Redesigning a minibinder for a Bacillus recombinase family protein

The target is a recombinase family protein from Bacillus sp. B1-b2.

Target sequence: MSSRITERKYHMQRNIKRSLVKKKTAEYKRTSSGGQDLKLQSETNAEYLRDTPKENTLEFTDYDVSATKLSMENRPALGRMLKIIENGMISRVVVYERDRLARNVYEYIYIVKKFYEYEVEVVFTASDAPPFSKELFLETWYGLSGDLFLQI

Starting binder sequence: LYEEVLREFKKAFEEELKKSGGSDPREALKYAMRKALKIARRYKLSREEFNKPFYIFLDVVEEVLKKRGA

Structure prediction before any mutation:
Amino acid sequence: MSSRITERKYHMQRNIKRSLVKKKTAEYKRTSSGGQDLKLQSETNAEYLRDTPKENTLEFTDYDVSATKLSMENRPALGRMLKIIENGMISRVVVYERDRLARNVYEYIYIVKKFYEYEVEVVFTASDAPPFSKELFLETWYGLSGDLFLQI
Amino acid sequence: LYEEVLREFKKAFEEELKKSGGSDPREALKYAMRKALKIARRYKLSREEFNKPFYIFLDVVEEVLKKRGA
């Protein structure tokens, strides 16, 4: 009785806290090729972070992640960001392009569903990246190739 | 209506995946998604009527690919 009731109270208090806390912007970066790639992402992302105070920006970077590993365990910063999103503390994610978030469409869909569920605004900063869509079909299509548009 | 639409999405994906022997699941999903748009037009689905079976379809796709180790 005591421990499970306490957990329900904790979850309820967390949900109330989430709705009252000023939400932050997250910058996510990922590279397997080293610092030159991170510099490009940082410089491109900076235009979209210019008006966000540094105290309201959270930085998440995954470095030297193997291309053959598709588990989120190999991307600890991504995992931390998603957990903070689930706590309702992030309202906006700034990331270079879709392939920084996921290496296959199934990981991408999982992440997109989290963004939808927690009402996270997503900004893709690469000039050729299609804007983040609220339609799962479109984001699935974009996740498959990164350069295809749906013919509607 | 939703079960029939979902069945058609699954059929399109599985048939295309079978043609490639399971080696090209990305292309099979692309094919199924193009077919899904044609199916949506045929049934005159609203956005909501399309999204629900499509959401479920993606869960099926994920399950199929886990079994194949992709």

All structures here are computed, and every outcome reflects a prediction about the interface rather than a measured affinity.

Round 1. What does Y55W, in the binder's third helix, do to the starting design?

Result: Predicted binding is improved, and this becomes the baseline. Tyrosine rests against the target's K113 and L136. Tryptophan keeps both and also reaches Y116, while its backbone forms a hydrogen bond with K113. The larger ring probably covers more of this patch.

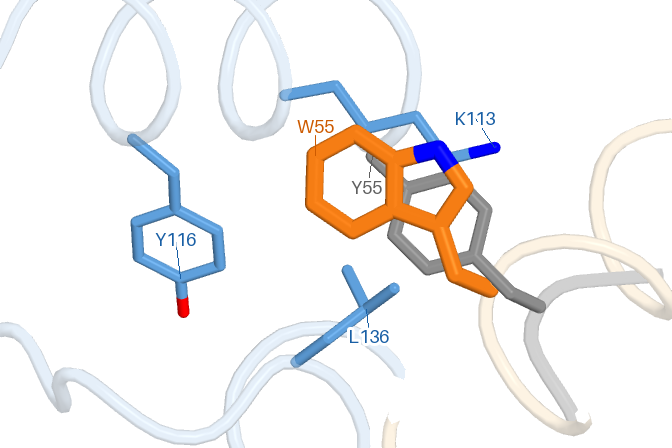
Y55W beside target residues K113, Y116 and L136, with the old side chain in gray, the new one in orange and the target's residues in blue. The close-ups each come from a single predicted structure, whose polar contacts are dashed; the description keeps to bonds found in a majority of the models.

Round 2. How does the binder fare with R26K/F50I, in its second and third helices?

Result: The pair scores below the baseline and is dropped. Lysine still touches the target's L144 but lacks arginine's hydrogen bond to that residue's backbone. Isoleucine, like the larger phenylalanine, meets target F137. Either mutation could be responsible, and new polar contacts from the binder's N51 and E62 do not compensate.

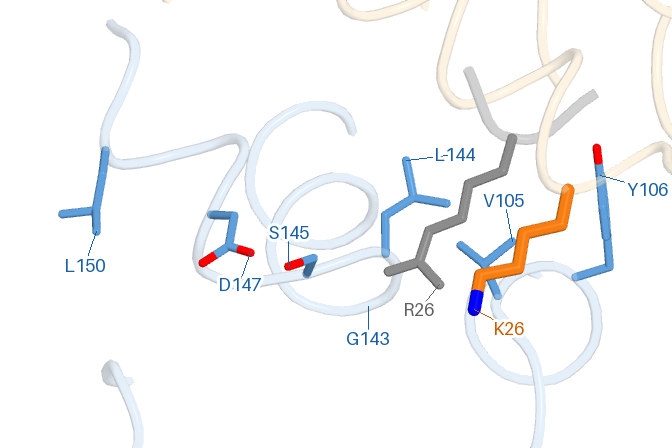
R26K, with nearby target residues including Y106, L144 and S145.

Round 3. What happens with E62L, farther along the third helix?

Result: This is a better predicted binder, so E62L joins Y55W in the baseline. Glutamate only grazes the target's Y110, whereas leucine settles against Y106 and I109. A nonpolar side chain likely suits this aromatic and aliphatic surface better than a charge does.

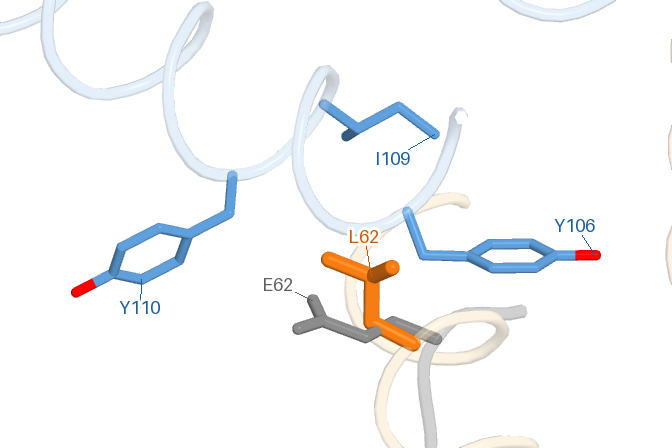
E62L near target residues Y106, I109 and Y110.

Round 4. What comes of adding a hydroxyl to a third-helix ring, with F54Y?

Result: Predicted binding is sharply reduced, and phenylalanine stays. Tyrosine preserves the contacts with the target's L136 and F137 and adds packing and a hydrogen bond with T140, which the binder's L58 stops touching. The new bond may not repay the cost of fitting a polar group into a snug, largely nonpolar site.

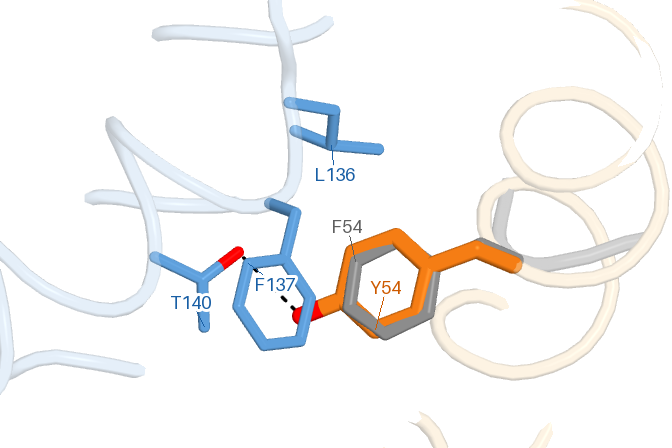
F54Y with target residues L136, F137 and T140.

Round 5. And if that mutation has a partner in the same helix, as R47K/F54Y?

Result: The combination is a poorer predicted binder than the baseline and is set aside. Lysine retains arginine's salt bridge to the target's E135, with less packing. Y54 again donates or accepts a hydrogen bond at target T140, while the binder's L58 loses T140 and its R26 no longer packs against L144. Given round 4, tyrosine is the likelier culprit.

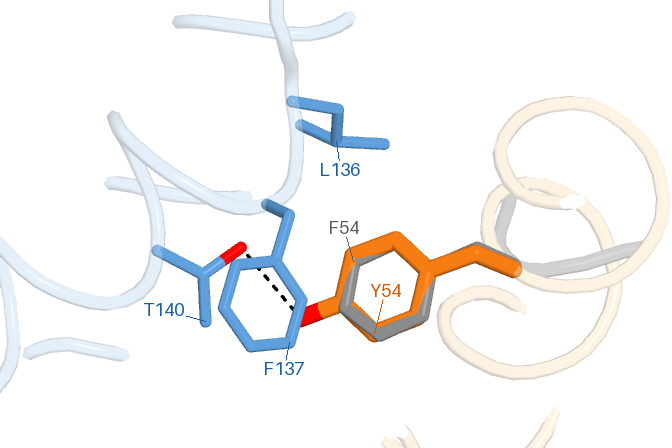
The F54Y part of the pair, beside target residues L136, F137 and T140.

Round 6. How does L58K, midway along the third helix, compare?

Result: It scores far below the baseline, so leucine remains. L58 lies against the target's I109, L136 and T140. With lysine, the model cannot place the binder reliably, leaving no new contacts to interpret. Burying a charge among these uncharged side chains is probably costly.

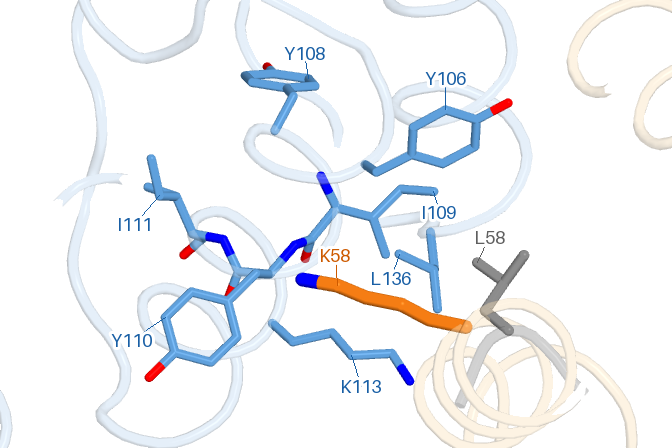
L58K laid onto the earlier design's pose, among target residues including I109, K113 and L136.

Round 7. What about trading a ring for a branched side chain, with F54L?

Result: Predicted binding falls steeply, and the baseline stands. Leucine touches the same target residues, L136 and F137. Elsewhere, the binder's L62 gains Y110 and its R26 loses the hydrogen bond to L144. Since tyrosine also fares badly, this site seems to need phenylalanine's particular size and shape.

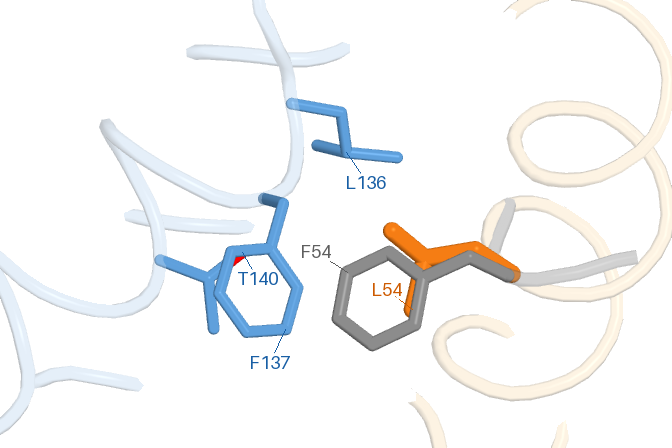
F54L next to target residues L136, F137 and T140.

Round 8. What is the effect of K30W in the second helix?

Result: Predicted binding is essentially unchanged, and lysine is kept. It already lies along the target's W141 and L144, and tryptophan adds S145 to these. The carbon portion of lysine may supply all the packing that is useful here.

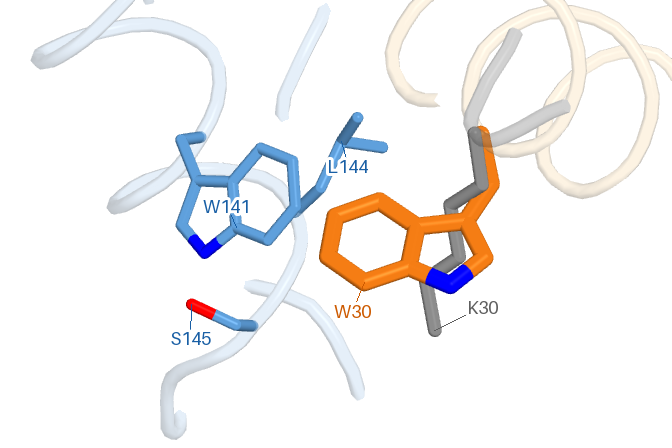
K30W alongside target residues W141, L144 and S145.

Round 9. One helical turn away, how does R34I do?

Result: It scores about level with the baseline and is not adopted. Arginine and isoleucine both lean on the target's W141, although the binder's K30 loses L144 in the variant. The positive charge at position 34 appears dispensable.

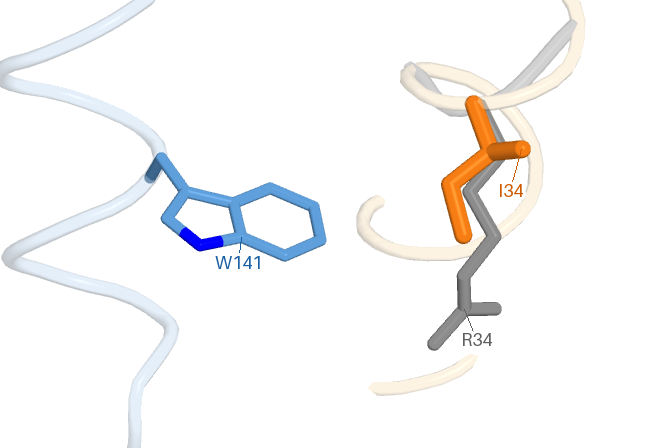
R34I beside the target's W141.

Round 10. What follows from P53I/R68A, both in the third helix?

Result: The pair scores above the baseline, and both mutations are carried forward. Neither position makes lasting contact with the target, before or after. Instead, the binder's F54 gains target T140, L62 gains Y110 and L65 gains V105, while L58 gives up T140. Isoleucine restores the backbone hydrogen-bond donor that proline lacks, and alanine favors helices, so the helix may sit differently. Neither can be credited individually.

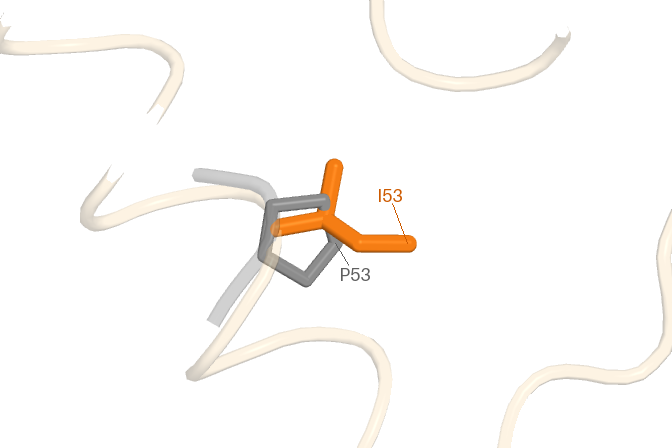
P53I, with no target residue close enough to be drawn.

Round 11. Where does R47T/L65F, at opposite ends of that helix, leave the design?

Result: Predicted binding is reduced, and neither mutation is kept. Threonine, short and neutral, loses arginine's salt bridge to the target's E135. Phenylalanine holds on to target Y106 but misses V105, which leucine reaches. The binder's R34 and L62 also lose W141 and Y110, respectively. Either substitution could explain the decline.

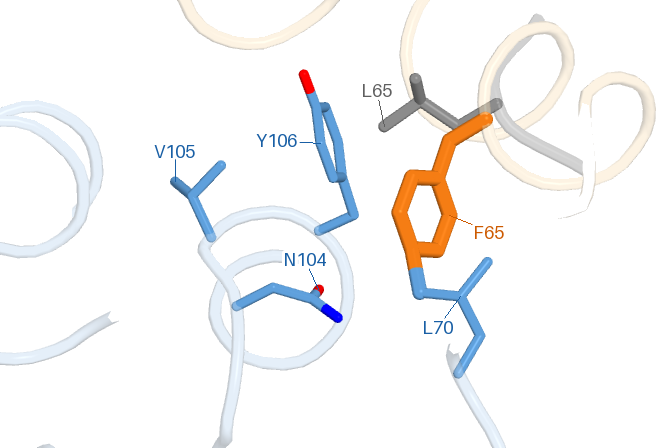
L65F near target residues including V105 and Y106.

Round 12. What happens when W55Y restores the original residue in this newer baseline?

Result: The reversal makes a poorer predicted binder, so tryptophan stays. Tyrosine maintains the packing with the target's K113 and L136, and even the backbone hydrogen bond to K113, but falls short of Y116. This suggests that tryptophan's advantage lies in its reach more than in that bond.

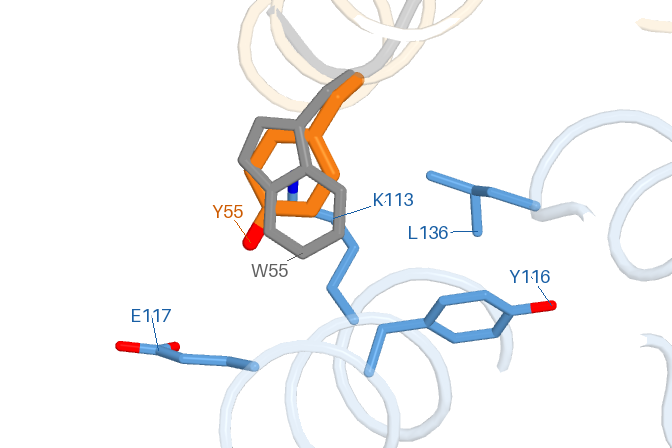
W55Y with target residues K113, Y116, E117 and L136.

Round 13. How does the design respond to L17W in its first helix?

Result: Predicted binding stays much the same, as does the baseline. Neither leucine nor tryptophan engages the target consistently, so the larger ring apparently has nothing to add to the interface.

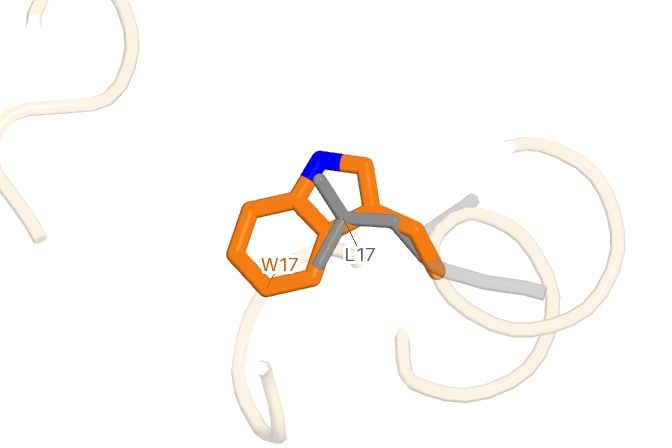
L17W, with no target residue near enough to show.

Round 14. What does K30R/L58Y, spanning the second and third helices, bring?

Result: This variant scores below the baseline and is discarded. Arginine keeps lysine's contacts with the target's W141 and L144 and adds a hydrogen bond to the L144 backbone. Tyrosine keeps target I109 but trades L136 for T140. The binder shifts, its W55 losing the hydrogen bond to K113 and its L62 losing I109 and Y110. Bulk at position 58 may displace the helix, though the two mutations are not separated.

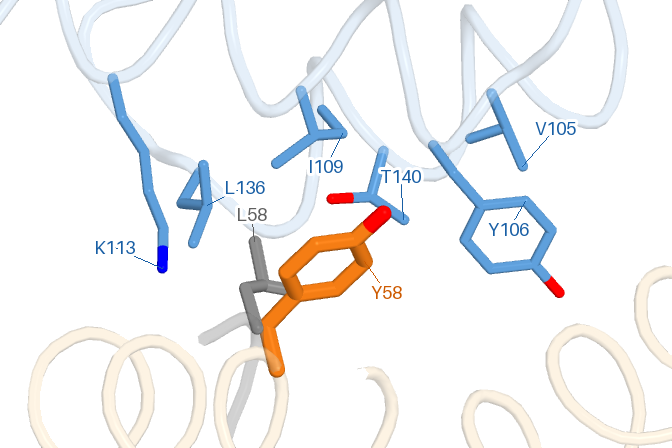
L58Y among target residues including I109, L136 and T140.

Round 15. How does A36V, in the second helix, turn out?

Result: Predicted binding is reduced, and alanine is retained. It has no regular target contact, and valine merely brushes the target's F137. Meanwhile, the binder's R34 loses W141 and its L65 loses V105. Valine's branching may disturb the helix or its packing within the binder.

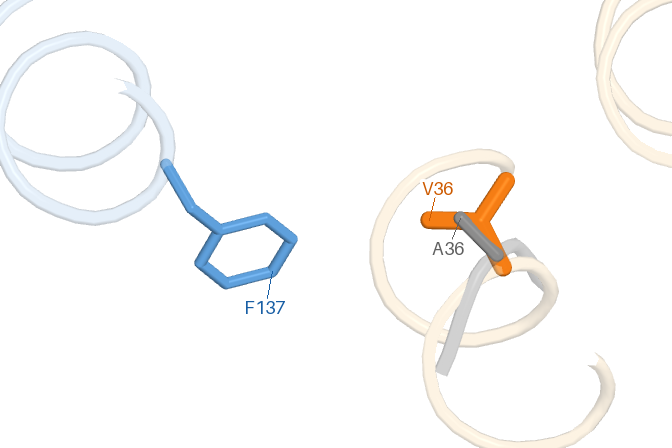
A36V near the target's F137.

Round 16. What does R47K do on its own?

Result: There is no appreciable change in predicted binding, and the baseline keeps arginine. Both side chains form a salt bridge with the target's E135, so either long, positive residue seems adequate. This also supports suspecting F54Y in round 5.

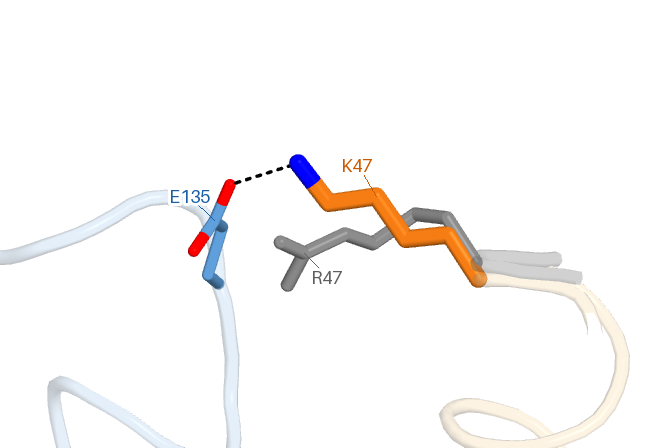
R47K beside the target's E135.

Round 17. What is the outcome of D59R/L62G in the third helix?

Result: This is a far poorer predicted binder, and both mutations are rejected. In the baseline, D59 pairs with the target's K113, and L62 covers Y106, I109 and Y110. The variant has no reliably modelled position on the target. Arginine could repel K113, while glycine removes a nonpolar side chain and may loosen the helix, but their shares are unknown.

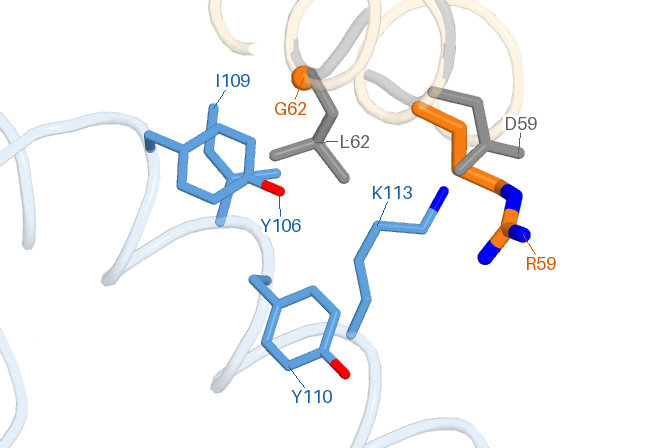
D59R/L62G laid onto the earlier design's pose, with target residues Y106, I109, Y110 and K113.

Round 18. How does K66F, near the end of the third helix, perform?

Result: It scores below the baseline, so lysine stays. K66 only skims the target's Y106, and phenylalanine finds no consistent partner. The contacts do little to explain the drop.

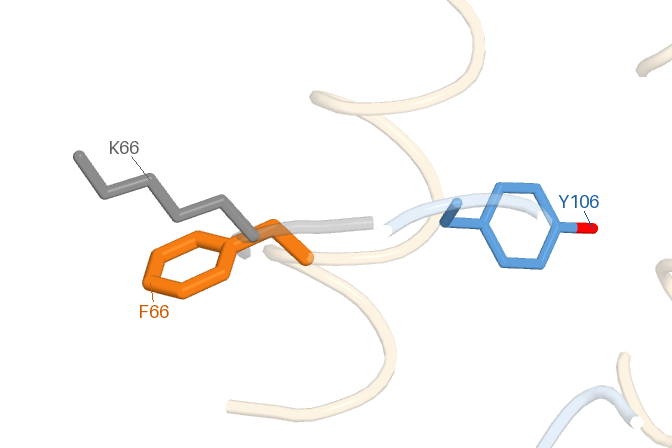
K66F near the target's Y106.

The best design is the one from round 10, carrying P53I/Y55W/E62L/R68A. It scores far above the start, and its interface is predicted with confidence.

Final binder sequence: LYEEVLREFKKAFEEELKKSGGSDPREALKYAMRKALKIARRYKLSREEFNKIFWIFLDVVLEVLKKAGA

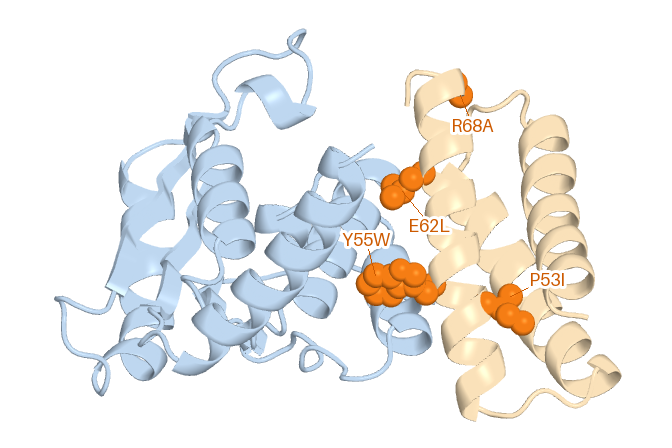
The final complex, with the target in pale blue, the binder in pale orange and side chains that differ from the start as orange spheres.

For this target, the predictions favor a well-fitted nonpolar face on the binder's third helix. That means phenylalanine at 54 against the target's L136, F137 and T140, tryptophan at 55 to reach Y116, leucine at 58 against I109 and L136, and leucine at 62 over Y106, I109 and Y110. The binder's F50 and L65 extend this face to F137 and V105, though neither is tested alone. On its second helix, L29, M33 and L37 lie across the target's L144, W141 and F137 and are never varied, while positions 30 and 34 tolerate the nonpolar replacements tried.

Polar contacts complete the modelled interface: arginine or lysine at binder position 47 for the target's E135, aspartate at 59 for K113, and arginine at 26 for the L144 backbone. The favored design also has isoleucine at 53 and alanine at 68, a pair that seems to act indirectly.

The predictions argue against tyrosine or leucine at binder position 54, lysine and possibly tyrosine at 58, valine at 36, phenylalanine at 66, and reversing the charge at 59 while removing the side chain at 62. An added hydrogen bond or a larger ring is not enough by itself, and the fit to the particular patch appears to matter more.